Editing a minibinder against a helix-turn-helix domain protein

The target was a helix-turn-helix domain protein from Lacipirellula limnantheis.

Target sequence: MAVKITSDEIRELLQGSEYPPILRADEAAELLRVPLKTLYVWVASGRLSRCFTKQGKRLLFSRDRLVHAIFNGKEK

Starting binder: SERVIARILDFAERRARREGATRAFEAMKHNADMIEFLSRLGRRALREVERDPGRAEAIYERAGNELFDHMLRNMPEEVARSRREEGGAAANQ

Predicted starting complex, target first:
């Protein structure tokens, strides 16, 4: 298994960033540089299944898992 | 699948614009229950299009209307607020 970026590297990359470790949907879309609609499509289609959880009626996203998915999740 | 979801959302958004519910539609994108419903609609629509590709746009439109109707049932206060604010704005000239 080839991991392109480690958890420690992600923490170092994001250290000091304005993005908190738990994101609302709008913040997640901004982090990924995509429209909110695009993020919603990705979530509904199952692309980012390990990057978010439901809290009541809200979606909460893991900042670090989103970054991991962008760098490493394209290994389909 | 992503294309199917996007088309369903396009049709639901068009209806929201026609009915003065665009603020409610934007709020829907943050609602986890609505996303679960959209996922089910997407899977169903994909199967229907595979069986009848010539009716793809009609299938997406029906699914978009179902999504909008589900929003009406699950977010009634947001829809009512949206309609009042957007309907009032349209009446002002």
């Amino acid at each position: 298994m080839a991991v392109k970026i480690t958890s420690d590297e992600i923490r170092e990359l994001l250290q000091g960033s304005e993005y908190p470790p738990i994101l609302r949907a709008d913040e997640a879309a901004e982090l990924l540089r995509v429209p909110l609609k695009t993020l919603y499509v990705w979530v509904a289609s199952g692309r980012l299944s390990r990057c978010f959880t439901k809290q009541g009626k809200r979606l909460l996203f893991s900042r670090d898992r989103l970054v991991h998915a962008i760098f490493n999740g394209k290994e389909k | 699948s992503e294309r199917v979801i996007a088309r369903i959302l396009d049709f639901a958004e068009r209806r929201a614009r026609r009915e003065g519910a665009t603020r409610a539609f934007e709020a829907m994108k943050h609602n986890a229950d609505m996303i679960e419903f959209l996922s089910r609609l997407g899977r169903r629509a994909l199967r229907e299009v595979e069986r009848d590709p010539g009716r793809a746009e009609a299938i997406y439109e029906r699914a978009g209307n179902e999504l909008f109707d589900h929003m009406l049932r699950n977010m009634p206060e947001e829809v009512a607020r949206s309609r009042r604010e957007e309907g009032g704005a349209a009446a002002n000239q």

None of these binders was made or tested, so every structure and binding effect described here is a computed prediction.

Round 1. Two edits came together in the binder's second and third helices: lysine 29 to arginine and methionine 34 to leucine. Lys29 had rested against the target's Leu36 and Tyr40, while Met34 only grazed Tyr40. The predicted effect was neutral, and the starting design stayed. Arg29 kept both contacts and added a backbone hydrogen bond to Tyr40, but Leu34 made no steady contact, and some packing elsewhere was lost.

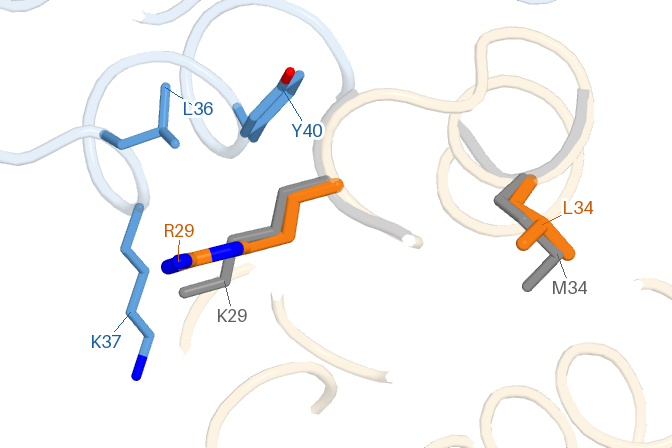
Lysine 29 to arginine and methionine 34 to leucine near the target's Leu36, Lys37 and Tyr40, with old side chains gray, new ones orange and target residues blue. The close-ups each come from a single predicted structure, whose polar contacts are dashed; the discussion ignores those that don't recur across predictions.

Round 2. Leucine 38, which lay in the binder's third helix against the target's Tyr40 and Ala44, was changed to lysine. This had a negative predicted effect. No reliable binding arrangement emerged, perhaps because a charge is costly on such a nonpolar patch.

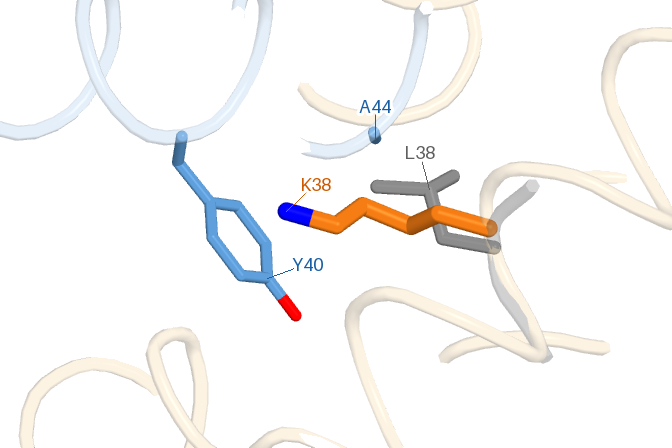
Leucine 38 to lysine, overlaid on the earlier design's pose, with the target's Tyr40 and Ala44.

Round 3. The edits were serine 1 to alanine and asparagine 31 to aspartate. Both binder residues sat in loops, Ser1 brushing the target's Ser45 and Asn31 brushing Tyr40 and Lys57. Their predicted effect was negligible, and neither was kept. Asp31 formed a salt bridge with Lys57, while Ala1 had no lasting contact. An exposed charge pair may gain little over contact with water.

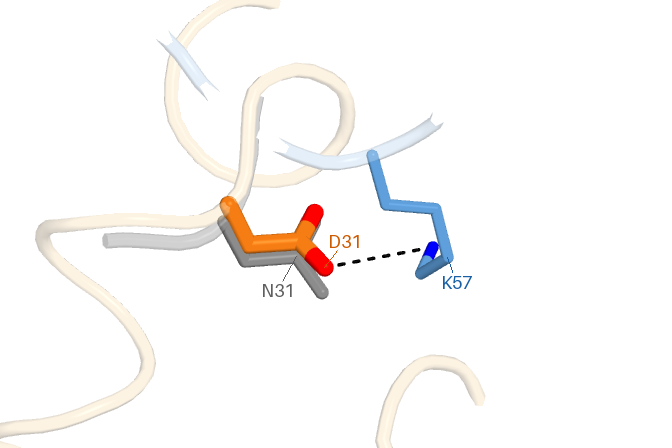
Asparagine 31 to aspartate, beside the target's Lys57.

Round 4. Leucine 9 to glutamine was paired with serine 39 to glutamine. Leu9, in the binder's first helix, had packed against the target's Lys37 and Tyr40; Ser39, in the third, had hydrogen-bonded to the backbone of Ala44. The predicted effect was negative, and the binder's placement became uncertain. Lost nonpolar packing or a disrupted short hydrogen bond could each have been responsible.

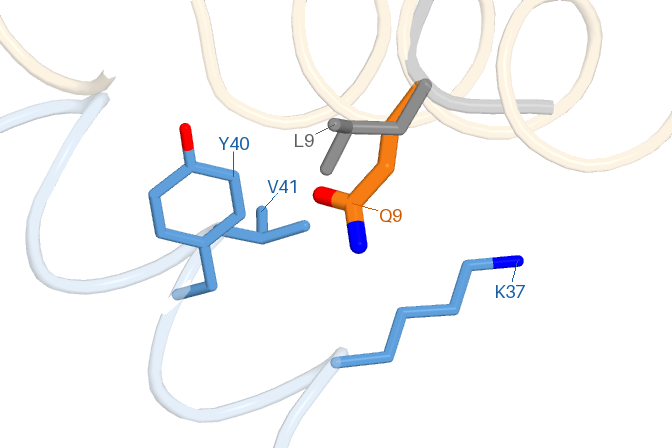
Leucine 9 to glutamine, with the target's Lys37, Tyr40 and Val41.

Round 5. The binder's methionine 34, only lightly touching the target's Tyr40, became valine. The predicted effect was neutral, so methionine stayed. Like leucine before it, valine made no steady contact, which suggested that this position lay outside the main interface.

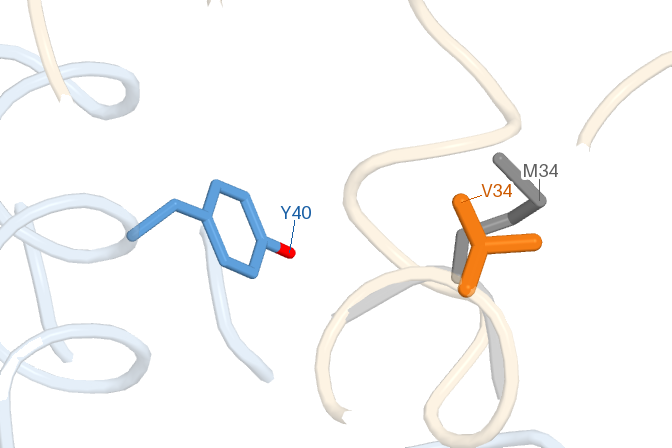
Methionine 34 to valine, near the target's Tyr40.

Round 6. Aspartate 10 went to valine and serine 39 to phenylalanine. Asp10, in the binder's first helix, had formed a salt bridge with the target's Lys37, and Ser39 had bonded to the Ala44 backbone. Together they had a negative predicted effect, with no dependable pose. Valine could not pair with lysine, and phenylalanine may have been too bulky, but their effects could not be separated.

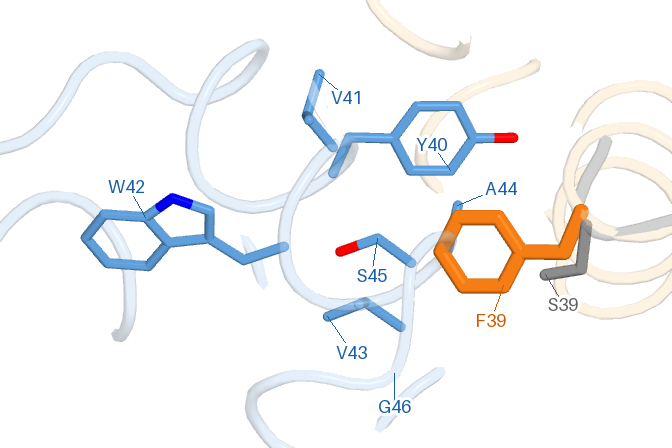
Serine 39 to phenylalanine, overlaid on the earlier design's pose, with the target's Tyr40 through Gly46.

Round 7. Alanine 32, at the start of the binder's third helix, became arginine. It had nestled among the target's Lys54, Lys57 and Leu59, sharing a backbone hydrogen bond with Lys57. Here the predicted effect was negative. The binder could not be placed with confidence; a long, positively charged side chain probably fitted poorly between two lysines.

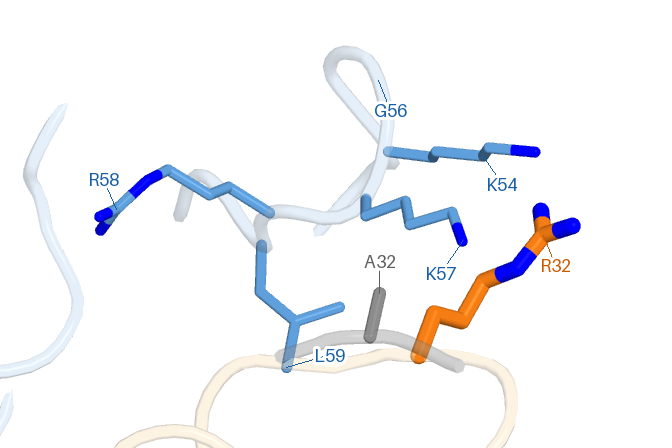
Alanine 32 to arginine, with the target's Lys54, Gly56, Lys57, Arg58 and Leu59.

Round 8. In the binder's second helix, histidine 30, which had touched the target's Leu36, was changed to tyrosine. The predicted effect was positive, and this became the best design so far. Tyr30 kept Leu36 and also reached Ala25 and Asp26, so the larger ring probably covered surface that histidine had left open.

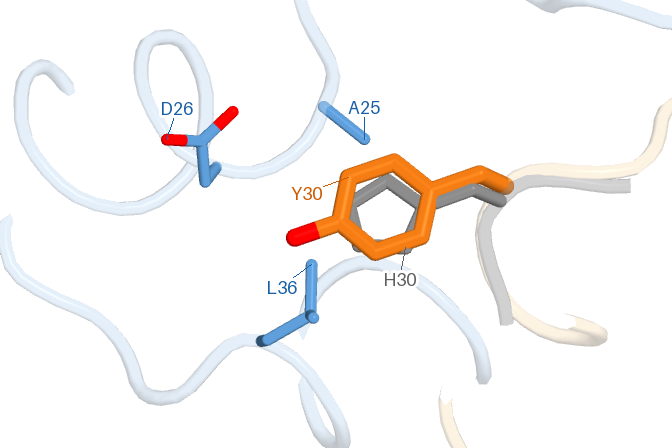
Histidine 30 to tyrosine, with the target's Ala25, Asp26 and Leu36.

Round 9. With Tyr30 carried forward, the binder's leucine 38 went to glutamine, replacing a side chain that had packed against the target's Tyr40 and Ala44. A negative predicted effect followed, with no trustworthy pose. Since both lysine and uncharged glutamine had fared poorly, the likely problem was the loss of leucine's nonpolar packing.

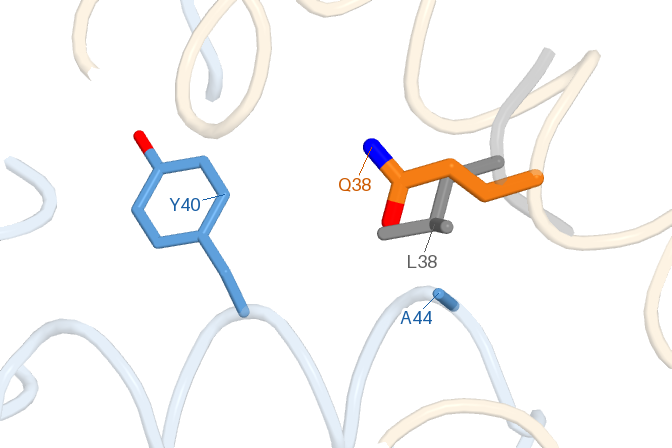
Leucine 38 to glutamine, beside the target's Tyr40 and Ala44.

Round 10. Methionine 28 to phenylalanine came with serine 39 to asparagine. Met28, in the binder's second helix, had leaned on the target's Tyr40, while Ser39 had both touched Ala44 and bonded to its backbone. The pair's predicted effect was negative, leaving the binding geometry unresolved. Either larger residue might have caused crowding; Ser39 had again been enlarged alongside another edit.

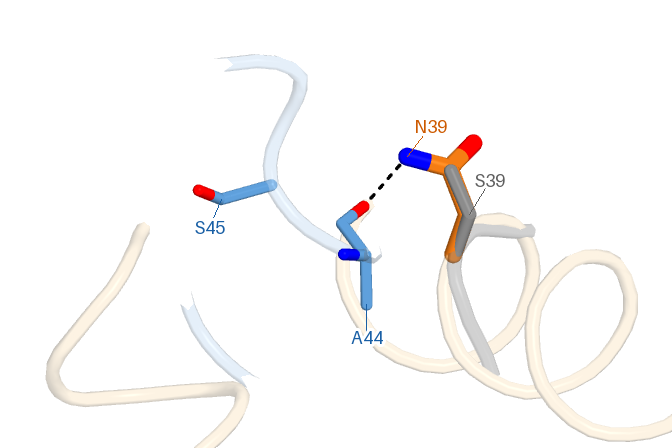
Serine 39 to asparagine, with the target's Ala44 and Ser45.

Round 11. Lysine 29 to methionine was combined with asparagine 31 to aspartate. The binder's Lys29 had lain against the target's Leu36 and Tyr40, and Asn31 had skimmed Lys57. The predicted effect was positive, and both edits joined Tyr30 in the best design so far. Met29 added packing against Lys37, while Asp31 and the binder's Asp33 each gained a salt bridge with Lys57. Removing a positive charge near Lys37 and adding a negative one near Lys57 could both have helped; neither edit was tried alone.

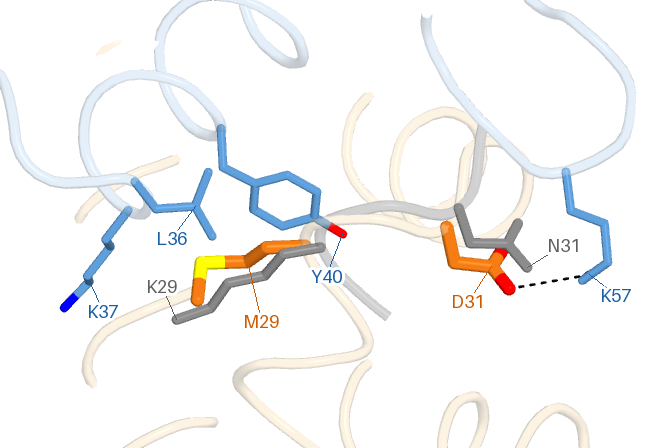
Lysine 29 to methionine and asparagine 31 to aspartate, with the target's Leu36, Lys37, Tyr40 and Lys57.

Round 12. The binder's methionine 29, packed against the target's Leu36, Lys37 and Tyr40, became tryptophan. This edit's predicted effect was negative. Trp29 touched the same residues, so the contacts did not explain the loss, although a rigid ring may have fitted less comfortably.

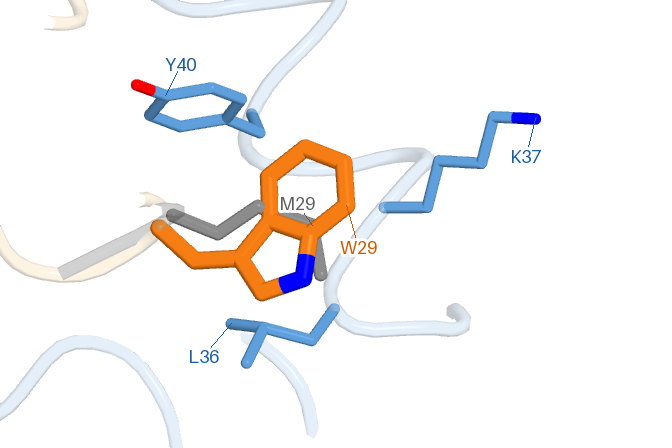
Methionine 29 to tryptophan, with the target's Leu36, Lys37 and Tyr40.

Round 13. Methionine 29, in that same site, was next changed to glutamine. The predicted effect was essentially nil, and methionine remained. Gln29 packed against the target's Leu36 and Tyr40 and hydrogen-bonded to the Lys37 backbone, while the binder's Asn74 gained a hydrogen bond to Lys57. A polar side chain of similar length and flexibility apparently served as well.

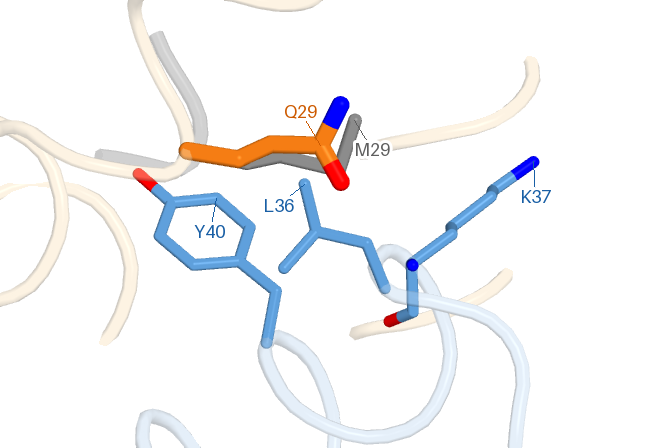
Methionine 29 to glutamine, with the target's Leu36, Lys37 and Tyr40.

Round 14. The binder's alanine 32, tucked against the target's Lys54, Lys57 and Leu59, went to aspartate. The predicted effect was strongly negative. Asp32 kept the backbone bond to Lys57 but lost Leu59, and the binder's Asp33 lost a salt bridge with Lys54. With both charges now disfavored, the site seemed to need a small, nonpolar residue despite the surrounding lysines.

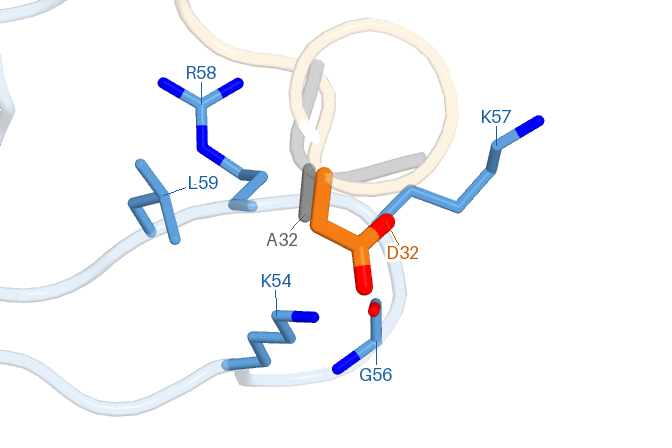
Alanine 32 to aspartate, with the target's Lys54, Gly56, Lys57, Arg58 and Leu59.

Round 15. Tyrosine 30 became phenylalanine. In the best design so far, this binder residue had touched the target's Ala25, Asp26, Leu36 and Arg58. The predicted effect came out neutral, and tyrosine was retained. Phe30 kept those contacts and added a backbone hydrogen bond to Arg58, suggesting that the ring mattered more than the hydroxyl.

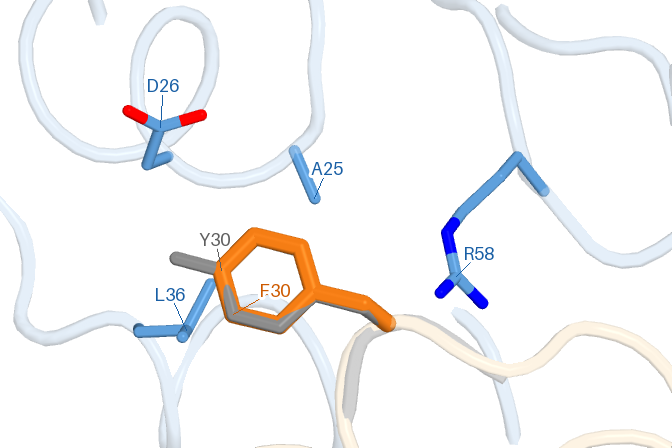
Tyrosine 30 to phenylalanine, with the target's Ala25, Asp26, Leu36 and Arg58.

Round 16. Glutamate 13, in the binder's first helix and salt-bridged to the target's Lys37, was changed to arginine. Reversing the charge had a negative predicted effect. Arg13 made no steady target contact, probably because attraction to the lysine had turned into repulsion.

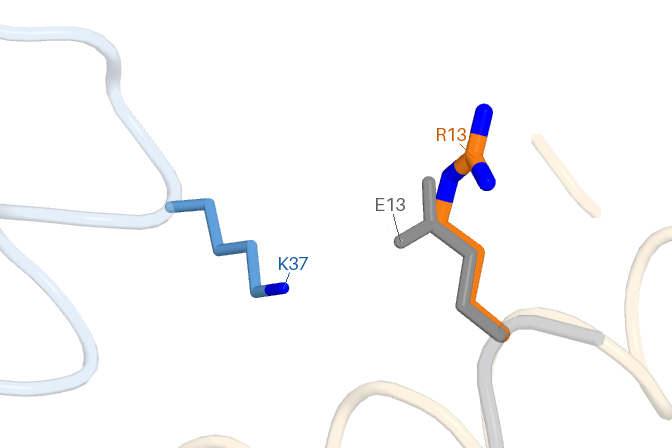
Glutamate 13 to arginine, near the target's Lys37.

Round 17. Isoleucine 35, in the binder's third helix, went to alanine. It had packed against the target's Tyr40, Val43, Ala44 and Leu59, with a backbone hydrogen bond to Tyr40. The predicted effect was strongly positive, giving a new best design so far. Ala35 kept only the Tyr40 packing and bond, but the binder's Tyr30 gained a backbone-to-backbone hydrogen bond with Leu59, and Asp31 a backbone bond to Tyr40. Removing bulk may have let the neighboring backbone settle closer.

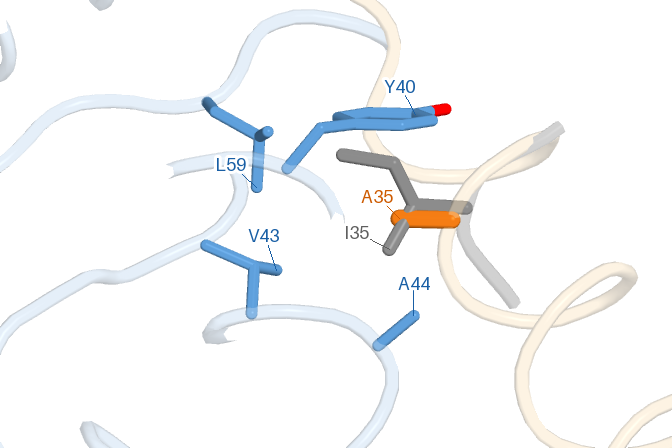
Isoleucine 35 to alanine, with the target's Tyr40, Val43, Ala44 and Leu59.

Round 18. With Ala35 in place, the binder's methionine 29, still against the target's Leu36, Lys37 and Tyr40, became valine. The predicted effect was large and negative. Val29 lost Lys37, and the binder's Asp31 lost its bond to Tyr40, though Glu36 gained a salt bridge with the target's Lys54. Short, branched valine probably lacked the reach of methionine or glutamine, and it also suits helices less well.

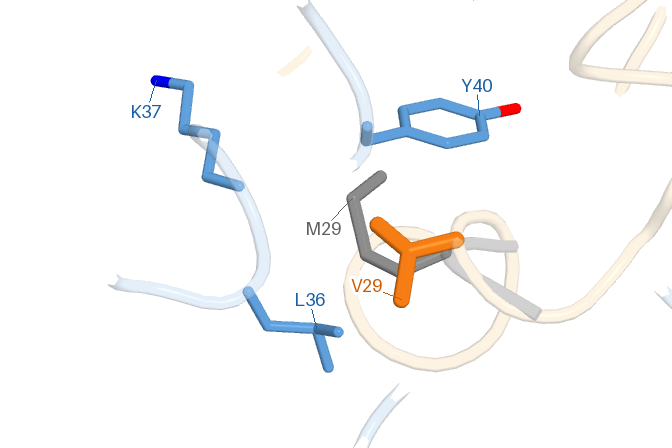
Methionine 29 to valine, with the target's Leu36, Lys37 and Tyr40.

The best design overall came from round 17 and carried Met29, Tyr30, Asp31 and Ala35. Its modelled interface was confident, and the predicted effect relative to the start was strongly positive.

Final binder: SERVIARILDFAERRARREGATRAFEAMMYDADMAEFLSRLGRRALREVERDPGRAEAIYERAGNELFDHMLRNMPEEVARSRREEGGAAANQ

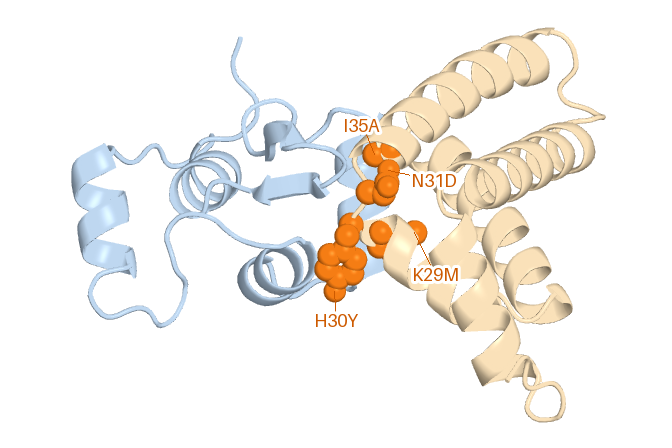
The final complex, with the target pale blue, the binder pale orange and side chains that differ from the start as orange spheres.

The predictions favored a binder that surrounded the target's Tyr40 using positions 9, 29, 35 and 38. They preferred a long, flexible, uncharged residue at 29, such as methionine or glutamine, tyrosine or phenylalanine at 30, small alanines at 32 and 35, and nonpolar leucine at 38. Around this core, binder acids met target bases: Glu2 with Arg47, Asp10 and Glu13 with Lys37, Asp31 with Lys57, and Asp33 with Lys54 and Lys57. Keeping Leu9, Asp10 and Ser39 looked prudent, although each was changed only in paired edits.

The predictions disfavored tryptophan or valine at 29, either charge at 32, polar residues at 38 and a positive charge at 13. At 35, they favored leaving room over touching more of the target.